Scientist: The target is a STAS domain-containing protein from Paraglaciecola. Its site is a mostly helical surface with adjoining loops, and the binder is a 76-residue minibinder.

The target sequence is: MSDSNTSRMTVDNDPTSPERFVLSGSLNRDTVPYFWRNSLQQLASAQSDDKPLTLDLNNVKHIDTAGLAWIMNLIRDTKQKNIQFKIANPPTTLLNLAKISDVERFLPLQ

The starting binder is: SILEEIREVAEEIKRKTSDPSVIVVANAALRVVAGRPKGVAYIFEAVMPEKFKRDQPLTLETVLRLVRELLEEVEQ

The two are predicted to dock like this:
């Protein structure tokens, strides 16, 4: 009965901190196809011209290689559109996956 | 060989780009060449969803096609 919480990825945005998006749950092969569709459009709509967005991963419980690939795709797509974001509270798993894939240097960490 | 062709294309991609999503795909292709294909299909689908879906077999011919298409995009 716990599969409804552990297999989902949700995003929350506090109106008093509109540049900050808190991700919760798992970022993996099962969630990224449904969560990241139109993610670039979603972030572009939220960005103010003068502030970078923050993607807060403190509540992310699990990341696999598909999740890493989507983060890298997001970095590429946001750079192409001049959408700036930073990653706060990266889980150790993300850092390890990025190191193994030789892309840790590209993570936009705070 | 097809493995050598995949390797050469993936290494050329890495010489020509600083794009992290492209680097992840090129390294995933090199893992296939090394006989370590675990998880690679999900990487190709995540980065190139218009060109590959996880429910299709990731054959060497498909990997070669995908990295060749990626190299063309990098060169543009």
């Amino acid at each position: 009965m716990s599969d409804s919480n552990t297999s989902r990825m949700t995003v929350d945005n506090d109106p008093t901190s509109p540049e900050r998006f808190v991700l919760s749950g798992s970022l993996n092969r099962d969630t990224v196809p449904y969560f990241w569709r139109n993610s670039l459009q979603q972030l572009a709509s939220a960005q103010s011209d003068d502030k970078p967005l923050t993607l807060d991963l403190n509540n992310v419980k699990h990341i696999d290689t598909a999740g890493l690939a989507w983060i890298m795709n997001l970095i590429r797509d946001t750079k192409q559109k001049n959408i700036q974001f930073k990653i706060a509270n990266p889980p150790t798993t993300l850092l390890n996956l990025a190191k193994i894939s030789d892309v840790e240097r590209f993570l936009p960490l705070q | 060989s097809i493995l050598e062709e995949i390797r050469e294309v993936a290494e050329e991609i890495k010489r020509k780009t600083s794009d992290p999503s492209v680097i992840v795909v090129a390294n995933a292709a090199l893992r296939v060449v090394a006989g370590r294909p675990k998880g690679v299909a999900y990487i190709f689908e995540a980065v190139m969803p218009e060109k590959f879906k996880r429910d299709q077999p990731l054959t060497l011919e498909t990997v070669l096609r995908l990295v060749r298409e990626l190299l063309e995009e990098v060169e543009q």

Colleague: All the structures, and every gain or loss in binding, come from computation and have not been checked by measurement.

Scientist: The first round changes binder arginine 54 to lysine. This loop arginine lies against the target's Arg29 and hydrogen-bonds to its backbone. What happens?

Colleague: The substitution is predicted to weaken binding, and no reliable bound structure emerges. Lysine keeps the charge, so arginine's reach or flat, hydrogen-bonding tip may matter. The start remains the incumbent, the design each round builds on.

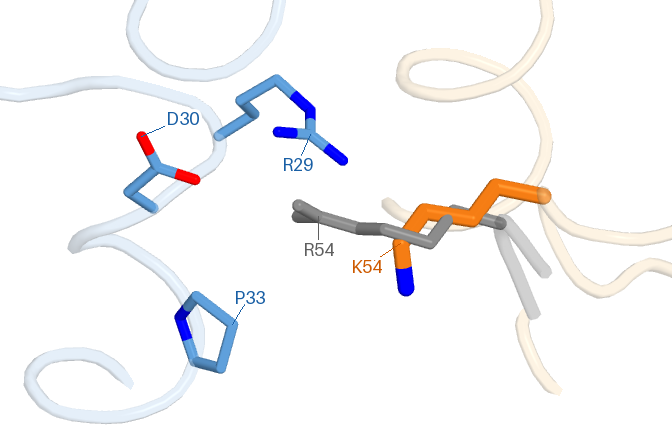
Arginine 54 to lysine, with the old side chain gray, the new one orange, and target Arg29, Asp30 and Pro33 blue. In every panel, a dashed line is a polar contact in that particular model; the text goes by what most predictions agree on, which may be fewer bonds.

Scientist: What about serine 21 to glutamate with alanine 46 to glycine? Ser21, in binder helix 2, touches target Met72 and Asn73 and hydrogen-bonds to Arg76. Ala46, in helix 3, meets target Trp70.

Colleague: That is expected to be a much weaker binder, with no dependable placement. Glutamate may crowd the target helix, and glycine may loosen the binder's own, but their effects can't be separated.

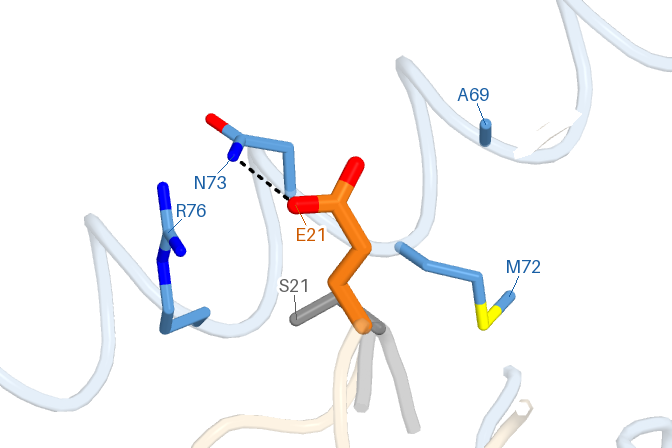
Serine 21 to glutamate beside target Met72, Asn73 and Arg76.

Scientist: And proline 20 to alanine? Early in helix 2, the proline rests on target Met72, Ile75, Val103 and Phe106.

Colleague: Binding is predicted to weaken. The new contacts are uncertain, but alanine probably covers less of that hydrophobic patch than the ring does.

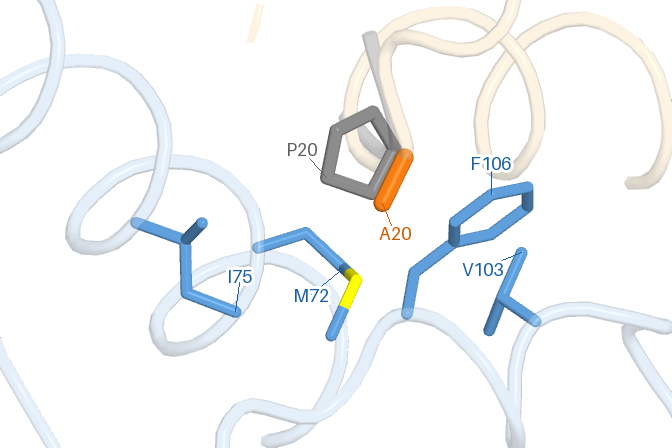
Proline 20 to alanine near target Met72, Ile75, Val103 and Phe106.

Scientist: Next is valine 24 to leucine, in helix 2. The valine touches target Met72 and Val103.

Colleague: This is predicted to strengthen binding greatly and becomes the incumbent. Leucine keeps both partners and reaches target Leu68 and Ala69, apparently filling a hydrophobic hollow. The backbone of binder Gly39 also gains a hydrogen bond to target Thr65.

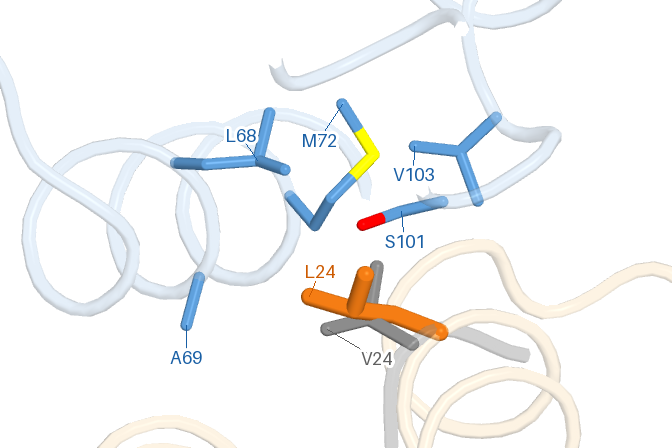
Valine 24 to leucine among target Leu68, Ala69, Met72 and Val103.

Scientist: Now take leucine 24 to phenylalanine, in that hollow, with asparagine 27 to glutamate. The asparagine hydrogen-bonds to the backbone of target Ser101.

Colleague: A much weaker binder is expected. Phenylalanine keeps leucine's partners and adds target Ser101, while glutamate sits against target Asp102, where like charges may repel. The hydrogen bonds from binder positions 27 and 39 disappear. Either substitution could be responsible.

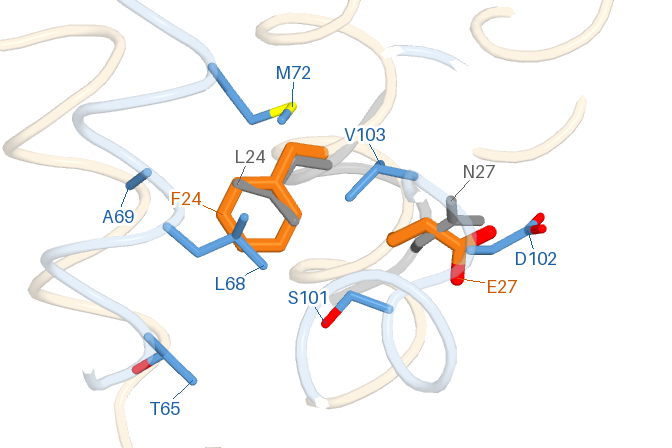
Leucine 24 to phenylalanine and asparagine 27 to glutamate near target Leu68, Met72, Ser101 and Asp102.

Scientist: How about serine 21 to alanine with aspartate 55 to glycine? The serine now hydrogen-bonds to target Met72 and Asn73 and touches Arg76. The loop aspartate has no lasting contact.

Colleague: Together they are predicted to strengthen binding, and both carry forward. Ala21 nestles against target Met72 and Asn73, while Gly55 only grazes target Arg29. That arginine gains a salt bridge with binder Glu45, though binder Arg54 brings a like charge close. Alanine may suit the tight helical contact, or glycine may relax the loop.

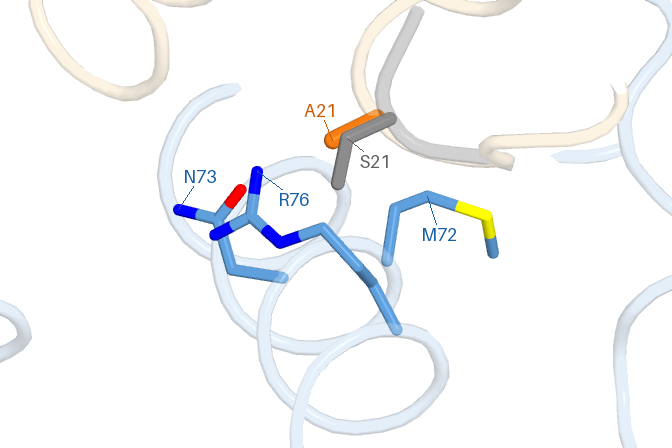
Serine 21 to alanine beside target Met72, Asn73 and Arg76.

Scientist: Then comes alanine 46 to valine. In the incumbent, this alanine just brushes target Ala66, Ala69 and Asn73.

Colleague: The variant is expected to be a stronger binder and takes over. Valine presses on target Ala66 and Ala69, and a backbone hydrogen bond links it to Asn73. Its extra methyl groups probably close a small gap.

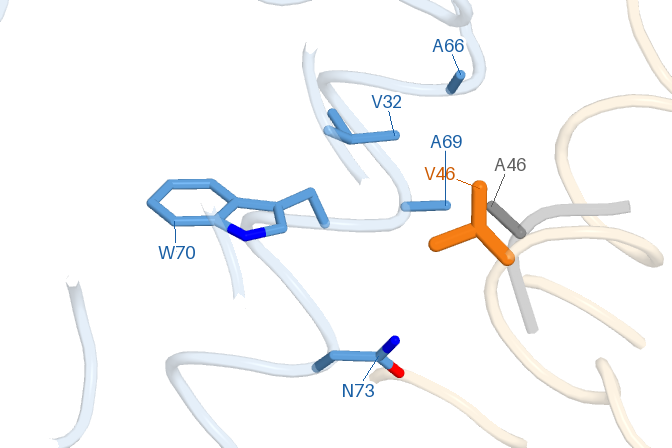
Alanine 46 to valine near target Val32, Ala66, Ala69 and Asn73.

Scientist: What does leucine 24 to phenylalanine do alone? The leucine still contacts target Leu68, Ala69, Met72 and Val103.

Colleague: Predicted binding is about unchanged, so leucine stays. The ring adds target Ser101, perhaps offset by binder Arg31 leaving target Ile100 and binder Tyr42 leaving target Asp64. This points to Glu27 as the earlier pair's main liability, although the surrounding design has since changed.

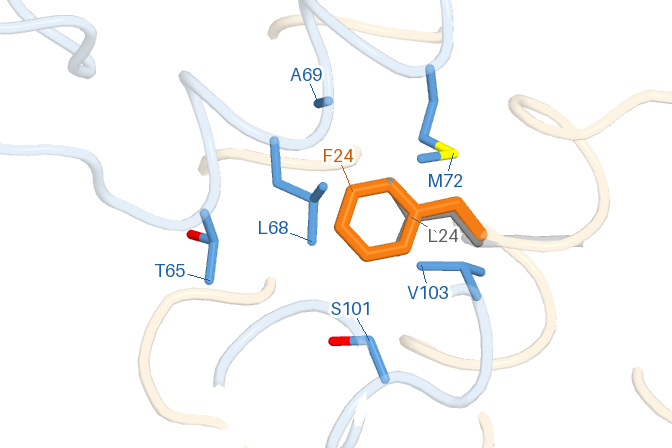
Leucine 24 to phenylalanine among target Leu68, Ala69, Met72, Ser101 and Val103.

Scientist: Consider proline 20 to tryptophan with valine 46 to histidine. The proline touches target Ile75, Arg76 and Phe106, and the valine meets target Ala66, Ala69 and Asn73.

Colleague: The pair is predicted to weaken binding sharply. The binder shifts, with tryptophan reaching target Ala69, Met72, Asn73, Val103 and Phe106, and histidine moving to target Asp64. Binder Ile23 loses target Phe106. The larger side chains probably don't fit the original arrangement.

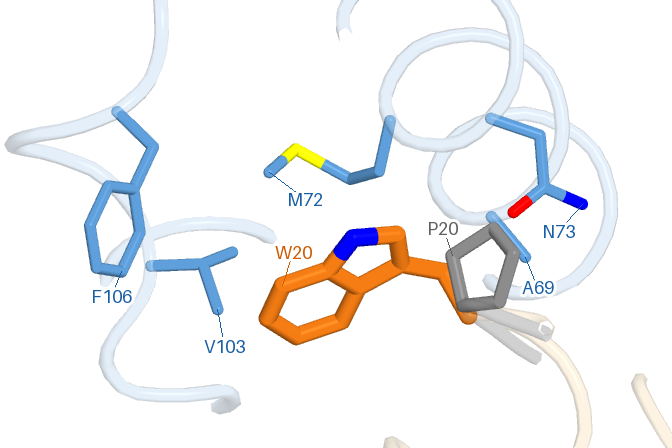
Proline 20 to tryptophan near target Met72, Asn73 and Phe106, with the old binder overlaid on the new pose.

Scientist: Another round pairs valine 25 to alanine with arginine 54 to tyrosine. The valine, in helix 2, has no persistent target contact, and the arginine still lies against target Arg29.

Colleague: This is expected to be a stronger binder, and both substitutions are kept. Tyrosine rests on target Arg29 without the backbone hydrogen bond, but also without the like charge. That relief may help, or Ala25, still making no steady contact, may act indirectly.

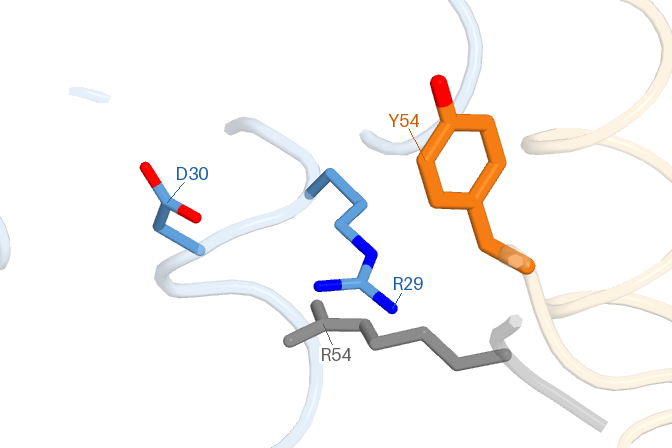
Arginine 54 to tyrosine beside target Arg29 and Asp30.

Scientist: What of proline 20 to isoleucine with leucine 24 to methionine? The proline covers target Met72, Ile75, Arg76 and Phe106, and the leucine fills the neighboring hollow.

Colleague: They are predicted to weaken binding severely, leaving no trustworthy complex to inspect. Both replacements are hydrophobic, so shape or rigidity probably matters at one position or both.

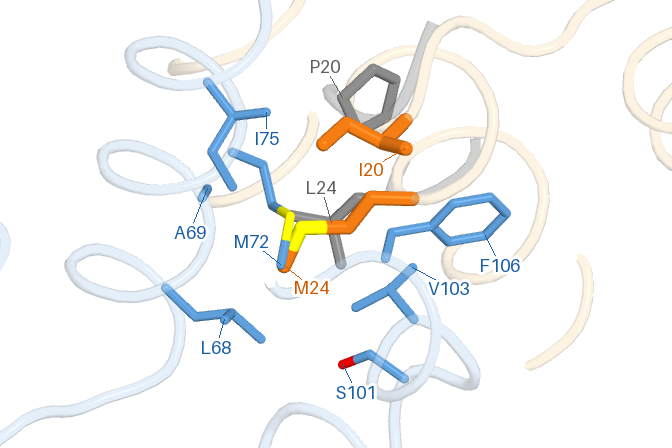
Proline 20 to isoleucine and leucine 24 to methionine near target Leu68, Met72, Ile75 and Phe106.

Scientist: And valine 46 to phenylalanine? The valine now touches target Val32 as well as Ala66, Ala69 and Asn73.

Colleague: A weaker binder is expected. The ring gains target Arg29 and Pro33 but gives up Ala69, suggesting that it is too large to settle where valine does.

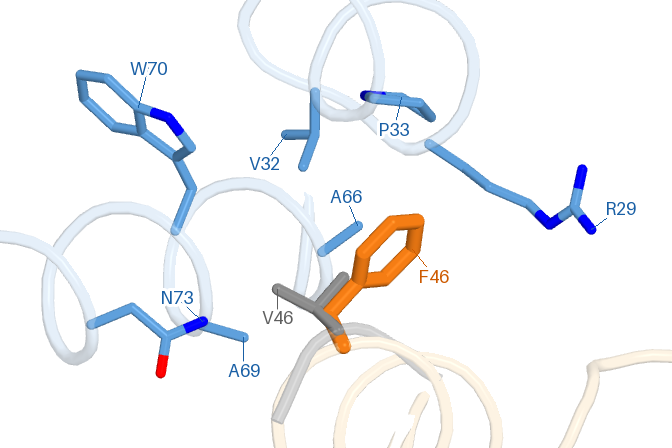
Valine 46 to phenylalanine near target Arg29, Val32, Pro33, Ala66 and Ala69.

Scientist: Next, arginine 31 to leucine, in helix 2. The arginine only skims target Ile100 and Ser101.

Colleague: Binding is predicted to stay about level, so the incumbent holds. Leucine does lean on target Ile100, but this contact may be too peripheral to matter.

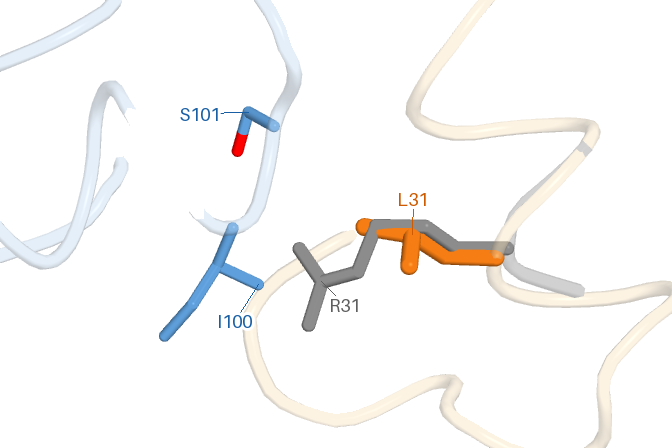
Arginine 31 to leucine beside target Ile100 and Ser101.

Scientist: Suppose arginine 31 to leucine comes with leucine 24 to tryptophan, where the leucine meets target Leu68, Ala69, Met72 and Val103.

Colleague: That is expected to be a far weaker binder, and it can't be placed reliably. Since Leu31 alone makes little difference, tryptophan is the likely cause, presumably overfilling the hollow.

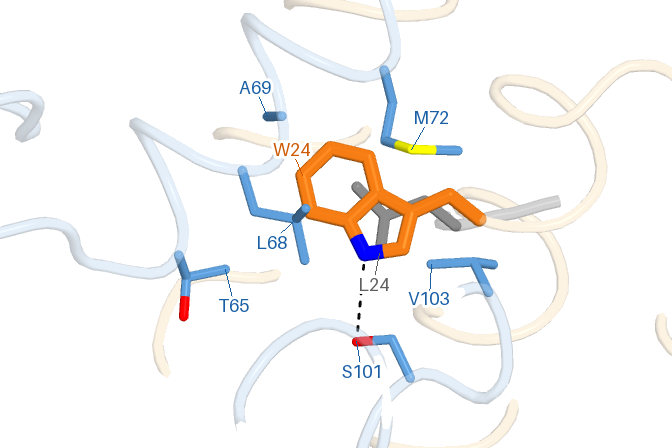
Leucine 24 to tryptophan among target Leu68, Ala69, Met72 and Val103.

Scientist: How do alanine 21 to aspartate and isoleucine 43 to histidine fare? The alanine touches target Met72 and Asn73, and the isoleucine, in helix 3, touches target Thr65.

Colleague: They are predicted to weaken binding greatly, with no clear bound arrangement. Burying a charge at 21 or losing nonpolar packing at 43 could each be costly.

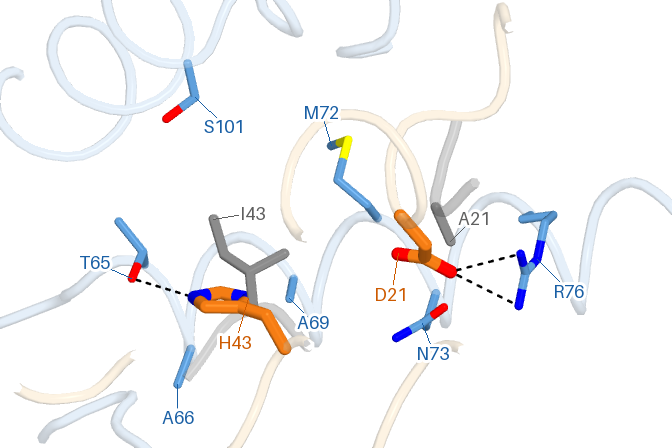
Alanine 21 to aspartate and isoleucine 43 to histidine near target Thr65, Met72 and Asn73.

Scientist: What about alanine 21 to threonine alone, against the same target Met72 and Asn73?

Colleague: It is predicted to weaken binding. Threonine hydrogen-bonds to both and touches target Arg76, but binder Val46 loses target Val32 and Asn73. The new bonds apparently don't repay the cost of fitting a larger, polar group here.

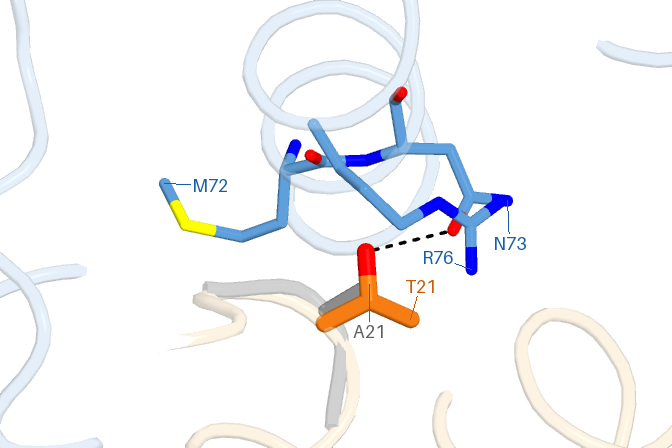
Alanine 21 to threonine beside target Met72, Asn73 and Arg76.

Scientist: Then there is tyrosine 54 to arginine with glutamate 61 to proline. The tyrosine lies on target Arg29, and the glutamate, in helix 4, has no stable target partner.

Colleague: Little change in binding is predicted, and the incumbent stays. Arginine regains both the backbone hydrogen bond and the like-charge contact with target Arg29, while proline makes no lasting contact. This casts doubt on charge relief as the source of the earlier gain. Ala25 may contribute, but the contacts don't settle it.

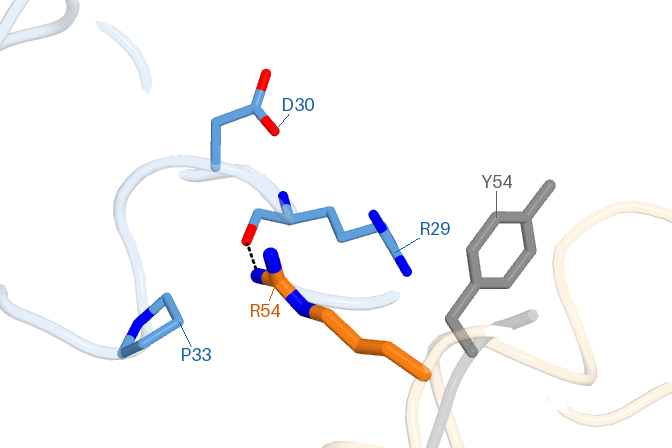
Tyrosine 54 to arginine beside target Arg29, Asp30 and Pro33.

Scientist: Which design comes out best overall?

Colleague: The one carrying Ala21, Leu24, Ala25, Val46, Tyr54 and Gly55, which is expected to be a much stronger binder than the start.

Its sequence is: SILEEIREVAEEIKRKTSDPAVILAANAALRVVAGRPKGVAYIFEVVMPEKFKYGQPLTLETVLRLVRELLEEVEQ

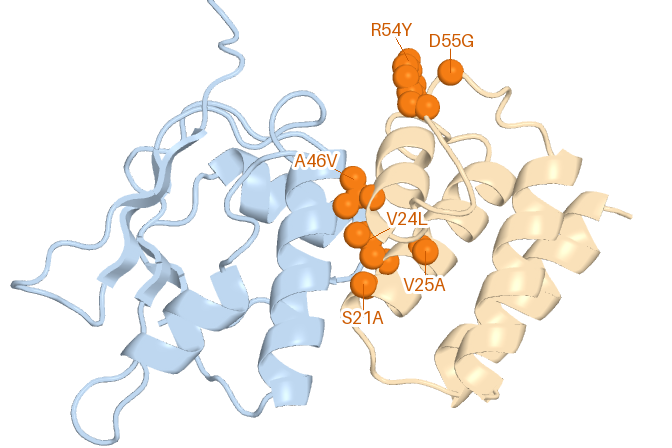
The final complex, with the target pale blue, the binder pale orange, and side chains that differ from the start as orange spheres.

Scientist: So what does this target want from a binder?

Colleague: The predictions favor closely fitted nonpolar side chains around the target's Ala69 and Met72. On the binder, that means proline at 20, a small alanine at 21, leucine at 24, where phenylalanine is tolerated, and a compact valine at 46.

Around that core, the favored design has Asn27 bonding to the backbone of target Ser101 and Asp102, Gly39 and Ile43 meeting target Thr65, and Tyr42, Glu45 and Tyr54 gathering around target Arg29. Arginine also appears acceptable at 54.

The predictions disfavor alanine at 20, threonine at 21, valine or tryptophan at 24, phenylalanine at 46 and lysine at 54. Acidic residues at 21 and 27 also look unfavorable, though they appear only in paired substitutions. Throughout, a good fit seems to matter more than added bulk or extra hydrogen bonds.